Shaping an antibody against a Rieske domain protein

The starting design is an antibody Fv, a pair of heavy and light variable domains, set against a Rieske domain-containing protein from Myxococcota.

Target: MAPKKEVGRVSVAEVKEKGLVRLTHPPFDVLVAWSDGEVFAIEDACNHAGASLAEGWLEDDCVVCPMHAYVFELRTGKLQRPKGLCGDQRTYEAEIEGDEVVVYDTFSLVVG

Starting design: VH: QITLKESGPTLVKPTQTLTLTCTFSGFSLSFGRFGISWIRQPPGKALEWLASIHGRDIKFYNPSLKSRLTVTKDTSKNQVVLTMTNMDPVDTATYYCARKLAYKGYYWGQGTLVTVSS VL: DIQMTQSPSSLSTSVGDRVTITCRASQDIYDSLAWYQQKPGKAPKLLIYDASTLRSGVASRFSGSGSGTDFTFTISSLQPEDVATYFCQQDLDFHATFGQGTKLEIK

Modelled complex:
């Protein structure tokens, strides 16, 4: 049984104000997003061309990549538009703990 | 509930600069929250996208009009402003501001008719 | 720019008739197409997105089909309240482009 690992944290106030916040975490950064009273965490690098989703914008329950307007659903990471042209974004667990959003990686390394 | 309302002059003389304001109500404009597009429709003609501004300050312009267009936003006033230089009678149109609903089209303001004539 | 070409430019037909309107994109836009209805003096109203998905609250007589570059909008049985201009919009990128519209009238 592999325990989840904290990736990072950001204040609830900052995420609410900005809507999209990039958490620097080697080897891969994480986008933290605020929508409709919920927090979400997905891989920051857009799977199409590697642009930072934190530099994009929110539309409804999705984030739009600033480079080619690819649309990913925040809850699932699934590519919504254009369908099938790149992989879905990896998702992370995000929880509100006091005044902070805490992001957890629930994956474990199973091959070296 | 978000509403969008266009405001500005309804009559502009040729060569003047048009300034239109889109004002939001029921929701504070915030960085990274949504984008606003300006779209116009000459009487009896097709809709033509002009410009959009997204997130903090990401802007896109119609290439055929780019030298004439500037879009800015003022988050403290819940406003997006379009300026269009060197107006001509062919620019007579209804001007809309619109919010994109992700991949589900646009939510439109009521529009404002701008007439360009001497 | 992705050019949208719409046909026909106008159509006059009878209540109860089937109406078909087409849009062609200048490049592959996959399923990224929306259809709008616009009545005189009003803002456009979204009917269909993702080429074939009917917006909630829109009458079931409206439908859309197609993918890639060729798209079709259909009214299965024309009603008097359907008199309007209809047009498509590609929704693939943030640089929206629109068909020129089809003015629908009842004879």
């Amino acid at each position: 049984m592999a325990p989840k690992k904290e990736v990072g944290r950001v204040s609830v106030a900052e995420v609410k104000e900005k809507g999209l916040v990039r958490l620097t975490h080697p080897p891969f950064d994480v986008l933290v997003a605020w929508s409709d009273g919920e927090v979400f965490a997905i891989e920051d690098a857009c799977n199409h061309a590697g642009a930072s989703l934190a530099e994009g914008w929110l539309e409804d329950d999705c984030v739009v990549c600033p480079m080619h307007a690819y649309v990913f659903e925040l809850r699932t990471g699934k590519l919504q538009r254009p369908k099938g042209l790149c992989g879905d974004q990896r998702t992370y667990e995000a929880e509100i703990e006091g005044d902070e959003v805490v992001v957890y990686d629930t994956f474990s390394l199973v091959v070296g | 509930q978000i509403t969008l309302k266009e405001s500005g002059p309804t009559l502009v003389k040729p060569t003047q600069t048009l300034t239109l304001t889109c004002t939001f109500s029921g929701f504070s404009l915030s960085f990274g929250r949504f984008g606003i597009s300006w779209i116009r429709q000459p009487p009896g003609k097709a809709l033509e996208w002009l410009a959009s501004i997204h997130g903090r300050d990401i802007k896109f312009y119609n290439p055929s009009l780019k030298s004439r267009l500037t879009v800015t936003k003022d988050t403290s006033k819940n406003q997006v402003v379009l300026t269009m230089t060197n107006m001509d009678p062919v620019d007579t149109a209804t001007y809309y501001c619109a919010r994109k609903l992700a991949y589900k089209g646009y939510y439109w303001g009521q529009g404002t008719l701008v007439t360009v004539s001497s | 720019d992705i050019q949208m070409t719409q046909s026909p430019s106008s159509l006059s037909t009878s209540v109860g008739d089937r109406v078909t309107i087409t849009c062609r994109a200048s490049q592959d836009i996959y399923d990224s197409l929306a259809w709008y209805q616009q009545k005189p003096g009003k803002a456009p109203k979204l009917l269909i997105y993702d080429a074939s998905t009917l917006r909630s609250g829109v009458a079931s007589r409206f439908s859309g089909s197609g993918s890639g570059t060729d798209f079709t909008f259909t009214i299965s049985s024309l009603q008097p309240e359907d008199v309007a201009t209809y047009f498509c919009q590609q929704d693939l990128d943030f640089h929206a482009t629109f068909g020129q519209g089809t003015k629908l009238e009842i004879k």

All structures and binding effects here come from computation, not measurement. Numbering is sequential along each chain, and antibody residues are marked heavy or light.

Heavy His54, Ile58 and Phe60 join light Phe94 around target Trp57. Target Arg81 meets heavy Tyr103 and light Ser32 and forms salt bridges with light Asp50 and Asp91. The heavy CDR3 loop also reaches the target's acidic Glu59 and Asp60.

Variant 1. Problem: Is a variant with heavy tyrosine 103 to tryptophan and light serine 32 to aspartate predicted to bind more strongly? Solution: No, it appears to bind far more weakly. Both original residues pack against and hydrogen-bond to target Arg81, while the variant has no reliably modelled position. The larger ring may crowd the site, or the added charge may sit badly near light Asp50 and Asp91, but the effects cannot be separated. The start remains the working design.

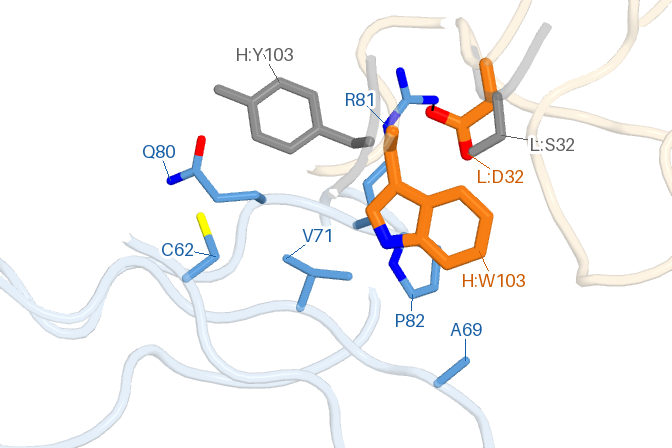
Heavy tyrosine 103 to tryptophan and light serine 32 to aspartate near target Gln80 and Arg81, with old side chains gray, new ones orange and target residues blue. These views use one predicted model apiece and draw its polar contacts as dashes; the discussion ignores those that don't recur across predictions.

Variant 2. Problem: How does light phenylalanine 94 to isoleucine rate for predicted binding? Solution: Neutral, most likely. In light CDR3, the ring touches target Trp57, His68 and Ala69. Isoleucine keeps Trp57 and Ala69, suggesting that a smaller hydrophobic group suffices. The swap is not adopted.

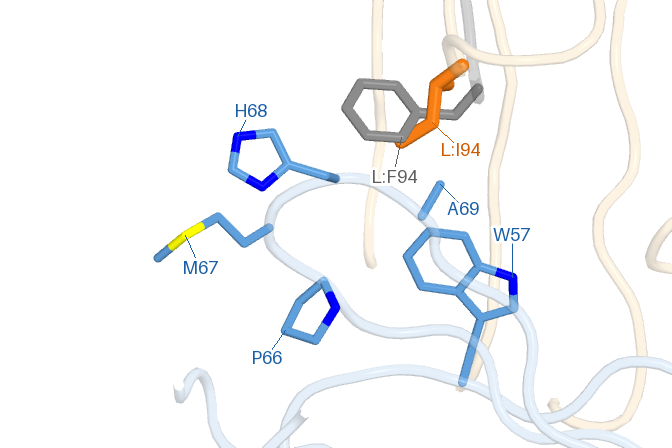
Light phenylalanine 94 to isoleucine beside target Trp57, His68 and Ala69.

Variant 3. Problem: Does heavy phenylalanine 60 to valine leave binding intact? Solution: No, it is predicted to impair binding. This CDR2 ring rests against target Trp57, and with valine no dependable complex emerges. Valine is hydrophobic too, but probably too short to reach. Phenylalanine stays.

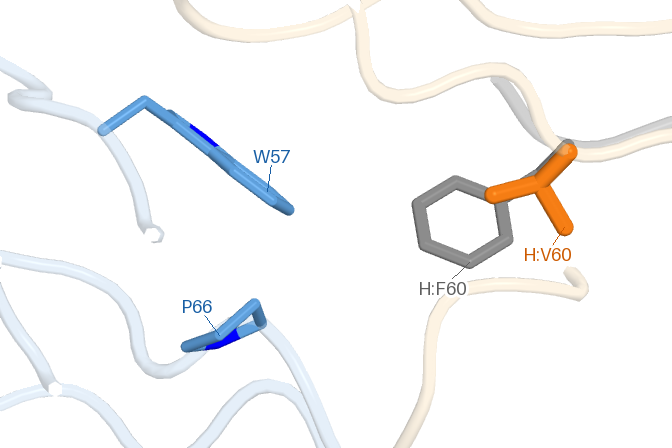
Heavy phenylalanine 60 to valine near target Trp57 and Pro66.

Variant 4. Problem: With light serine 32 to glutamine, does the antibody hold on as well as before? Solution: No, its modelled hold is weaker. The small CDR1 serine hydrogen-bonds to target Arg81. Glutamine can also form hydrogen bonds but may need too much room, though the variant's placement is too uncertain to tell. Serine stays.

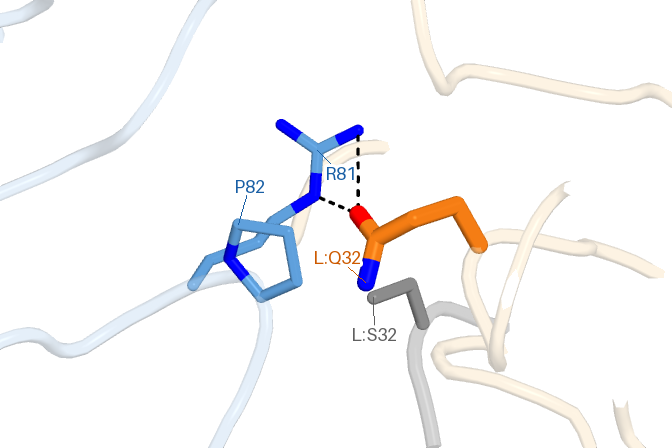
Light serine 32 to glutamine beside target Arg81 and Pro82.

Variant 5. Problem: Would heavy alanine 102 to phenylalanine make a stronger or weaker binder? Solution: Weaker, by prediction. This CDR3 alanine lies against target Glu59 and hydrogen-bonds to it through its own backbone. The variant finds no convincing fit, perhaps because a bulky ring prevents that close approach. Alanine is retained.

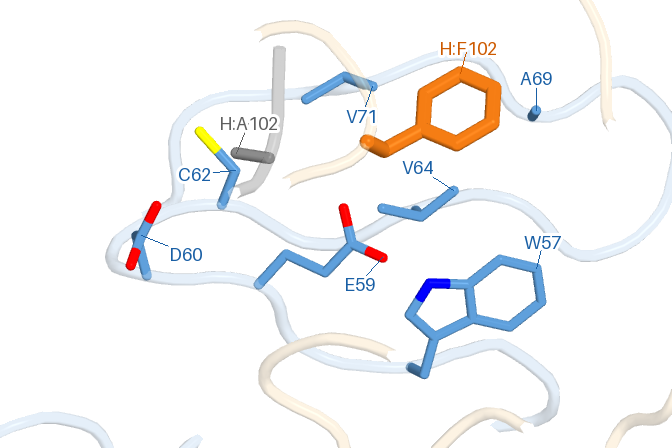
Heavy alanine 102 to phenylalanine, overlaid on the earlier design's pose, near target Glu59, Cys62 and Val64.

Variant 6. Problem: Which way do heavy lysine 100 to arginine and light tyrosine 30 to arginine shift affinity? Solution: Upward; predicted affinity rises. Heavy Arg100 lies against target Glu59 as lysine does, while light Arg30 keeps the contact with target Leu85 but loses Pro82. Elsewhere, heavy Phe31 and Arg33 gain contacts with target Glu17, and heavy Phe34 with target Glu59. Arginine's broad charged tip may suit the acidic patch, but this variant cannot credit either swap alone. Both enter the working design.

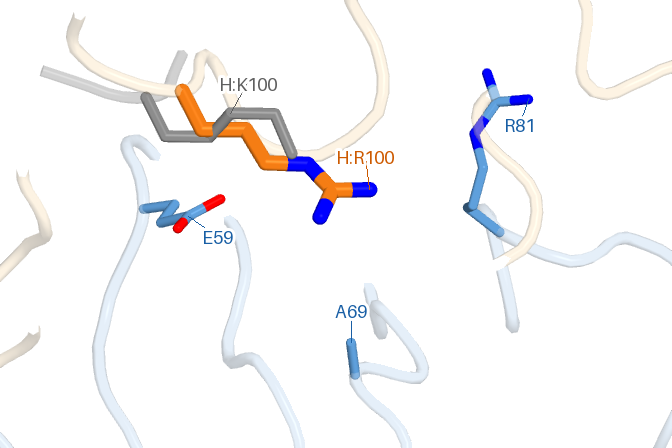
Heavy lysine 100 to arginine with target Glu59, Ala69 and Arg81.

Variant 7. Problem: Is the light leucine 92 to glutamate variant predicted to bind more strongly? Solution: Yes, it appears to. Either CDR3 side chain touches target Pro82. Light Arg30 and Asp31 now reach target Lys83, although the heavy chain loses contacts with target Glu59, Asp60 and Arg81. A negative charge plausibly suits this positively charged loop, even without a salt bridge of its own. Glutamate is carried forward.

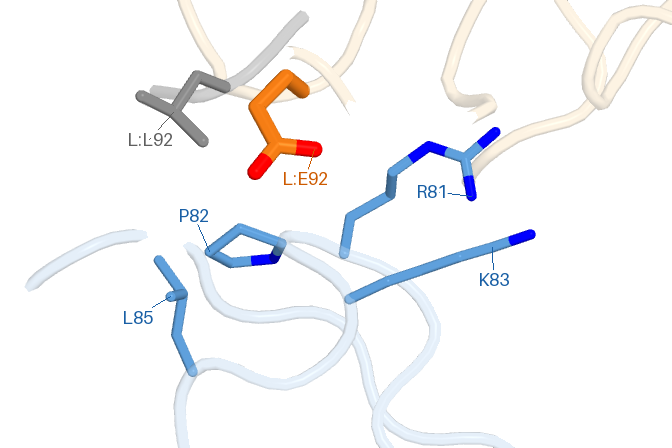
Light leucine 92 to glutamate near target Arg81, Pro82 and Lys83.

Variant 8. Problem: How does light serine 32 to asparagine rate for modelled binding? Solution: Harmful, most likely. Asparagine keeps the hydrogen bond and packing with target Arg81 and adds contact with target Lys83, while heavy Arg56 gains a bond to the backbone of target Glu55. These contacts do not explain the decline. Serine stays.

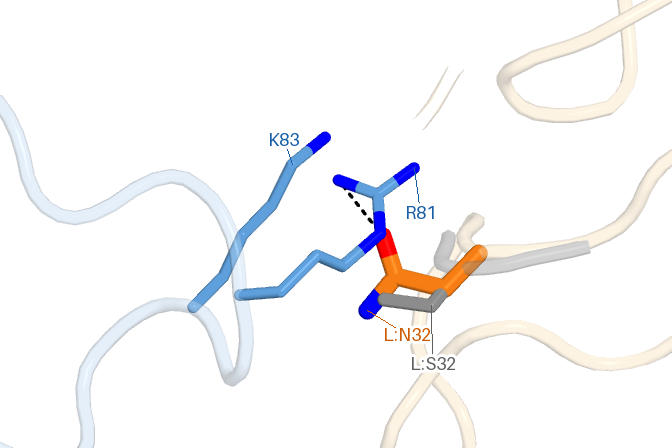
Light serine 32 to asparagine beside target Arg81 and Lys83.

Variant 9. Problem: Does light aspartate 91 to threonine leave binding intact? Solution: Yes, predicted binding is essentially untouched. Threonine keeps this CDR3 position's backbone bond to target Arg81 and trades the salt bridge and packing for another hydrogen bond. Other contacts shuffle: heavy Arg99 regains its bridge to target Asp60, while light Asp50 loses one to target Lys83. The gains and losses may cancel, and aspartate remains.

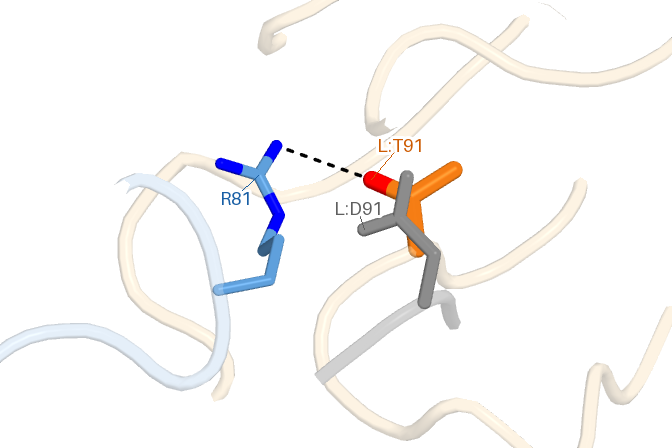
Light aspartate 91 to threonine beside target Arg81.

Variant 10. Problem: With heavy phenylalanine 60 to serine, does the antibody hold on as well as before? Solution: No, it is expected to hold less well. Serine makes no lasting target contact, so the packing against target Trp57 disappears, and light Asp91 also stops packing against target Arg81. As with valine, the ring's reach seems to be missed. The swap is dropped.

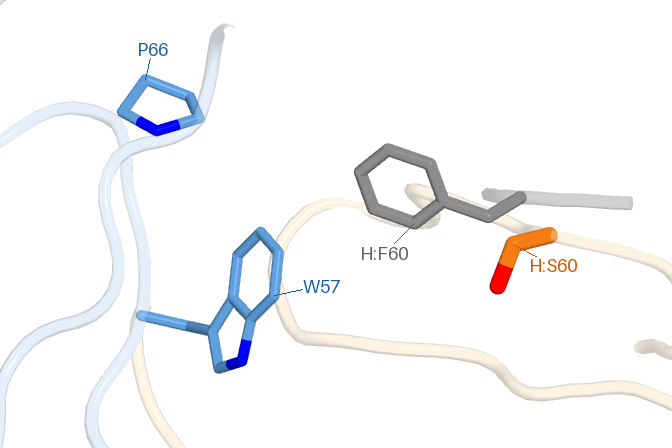
Heavy phenylalanine 60 to serine near target Trp57 and Pro66.

Variant 11. Problem: Would light phenylalanine 94 to aspartate make a stronger or weaker binder? Solution: Much weaker, by prediction. The ring covers target Trp57 and Ala69, whereas the variant cannot be placed with confidence. Burying a charge against these nonpolar residues probably costs aspartate its surrounding water without supplying a partner. The working design is unchanged.

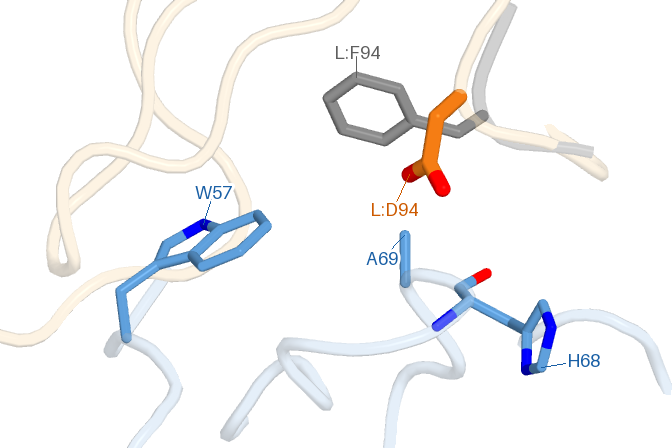
Light phenylalanine 94 to aspartate, overlaid on the earlier design's pose, near target Trp57, His68 and Ala69.

Variant 12. Problem: Which way do heavy arginine 100 to lysine and light serine 32 to asparagine shift affinity? Solution: Downward; computed affinity drops sharply. In the working design, heavy Arg100 forms a salt bridge with target Glu59 and light Ser32 bonds to target Arg81. The variant yields no trustworthy arrangement. Asparagine alone does less harm in variant 8, which suggests that arginine offers something beyond the charge it shares with lysine. Neither swap is kept.

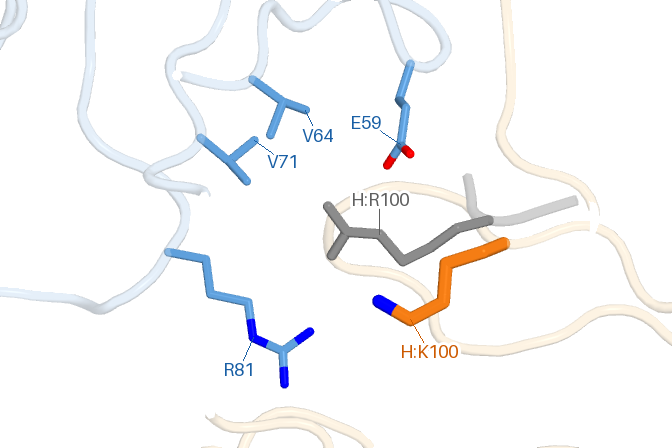
Heavy arginine 100 to lysine with target Glu59, Val64 and Val71.

Variant 13. Problem: Is light phenylalanine 94 to isoleucine, made in the current working design, predicted to strengthen binding? Solution: Yes, the variant appears to bind more strongly. Both side chains touch target Trp57 and Ala69, and light Asp91 loses its packing against target Arg81, so the contacts leave the gain unexplained. The same swap is neutral in variant 2, so its value seems to depend on the intervening swaps. Isoleucine joins the working design.

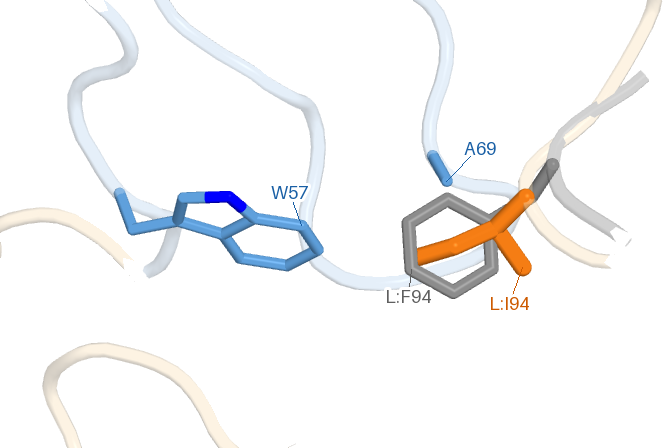
Light phenylalanine 94 to isoleucine beside target Trp57 and Ala69.

Variant 14. Problem: How does heavy arginine 56 to asparagine rate for predicted binding? Solution: Neutral, most likely. This CDR2 arginine bonds to the target backbone at Leu20, Ala54 and Gly56 and leans on target Glu55. Asparagine instead hydrogen-bonds to that glutamate. Heavy Arg33 picks up target Lys18, Leu20 and Ala54, perhaps compensating, while heavy Phe31 and Gly32 lose contacts. Arginine stays.

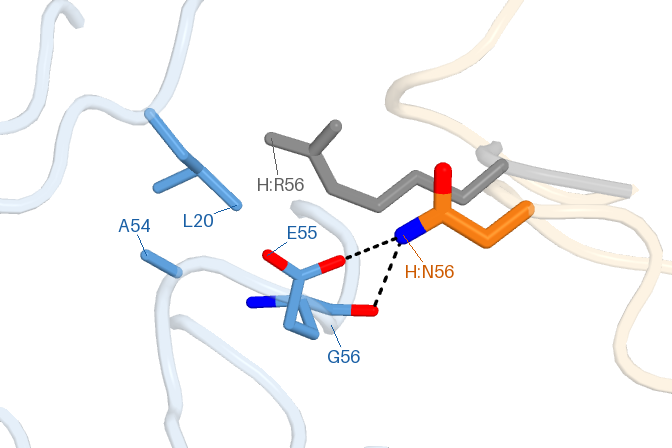
Heavy arginine 56 to asparagine near target Leu20, Ala54, Glu55 and Gly56.

Variant 15. Problem: Does heavy glycine 55 to asparagine leave binding intact? Solution: No, it severely impairs predicted binding. Glycine only grazes target Trp57, yet the variant has no well-defined binding position. Direct contact explains little; the CDR2 loop may need glycine's small size or unusual backbone angles. Glycine is retained.

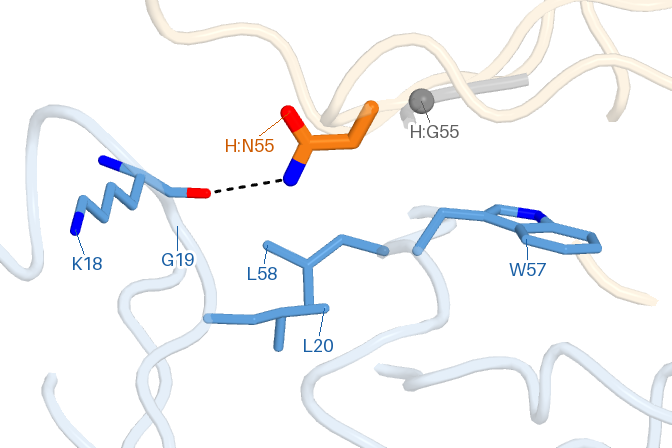
Heavy glycine 55 to asparagine near target Gly19, Leu20 and Trp57.

The best design combines heavy lysine 100 to arginine with three light swaps: tyrosine 30 to arginine, leucine 92 to glutamate and phenylalanine 94 to isoleucine. It is predicted to bind far better than the start, with a confidently modelled interface.

Final design: VH: QITLKESGPTLVKPTQTLTLTCTFSGFSLSFGRFGISWIRQPPGKALEWLASIHGRDIKFYNPSLKSRLTVTKDTSKNQVVLTMTNMDPVDTATYYCARRLAYKGYYWGQGTLVTVSS VL: DIQMTQSPSSLSTSVGDRVTITCRASQDIRDSLAWYQQKPGKAPKLLIYDASTLRSGVASRFSGSGSGTDFTFTISSLQPEDVATYFCQQDEDIHATFGQGTKLEIK

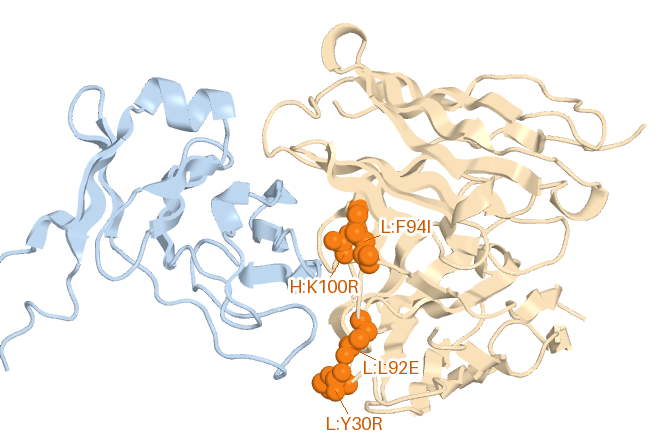
The final complex, with the target pale blue, the antibody pale orange and side chains that differ from the start as orange spheres.

So what does this target want? Around target Trp57, the predictions favor hydrophobic cover: a ring at heavy 60 and, in the final setting, isoleucine at light 94, alongside heavy His54 and Ile58. At target Glu59 and Asp60, they favor positive partners in heavy Arg100 and Arg99, with a compact heavy Ala102 close by.

Target Arg81 and Lys83 appear to suit acidic surroundings, supplied by light Asp31, Asp50, Asp91 and Glu92, although threonine is tolerated at light 91. Heavy Tyr103 and a small light Ser32 complete that site, while heavy CDR1 hydrogen-bonds to the target backbone at Lys16 through Lys18 and at Leu58.

The predictions argue against short side chains at heavy 60, a negative charge at light 94, and added bulk at light 32, heavy 102 or heavy 55.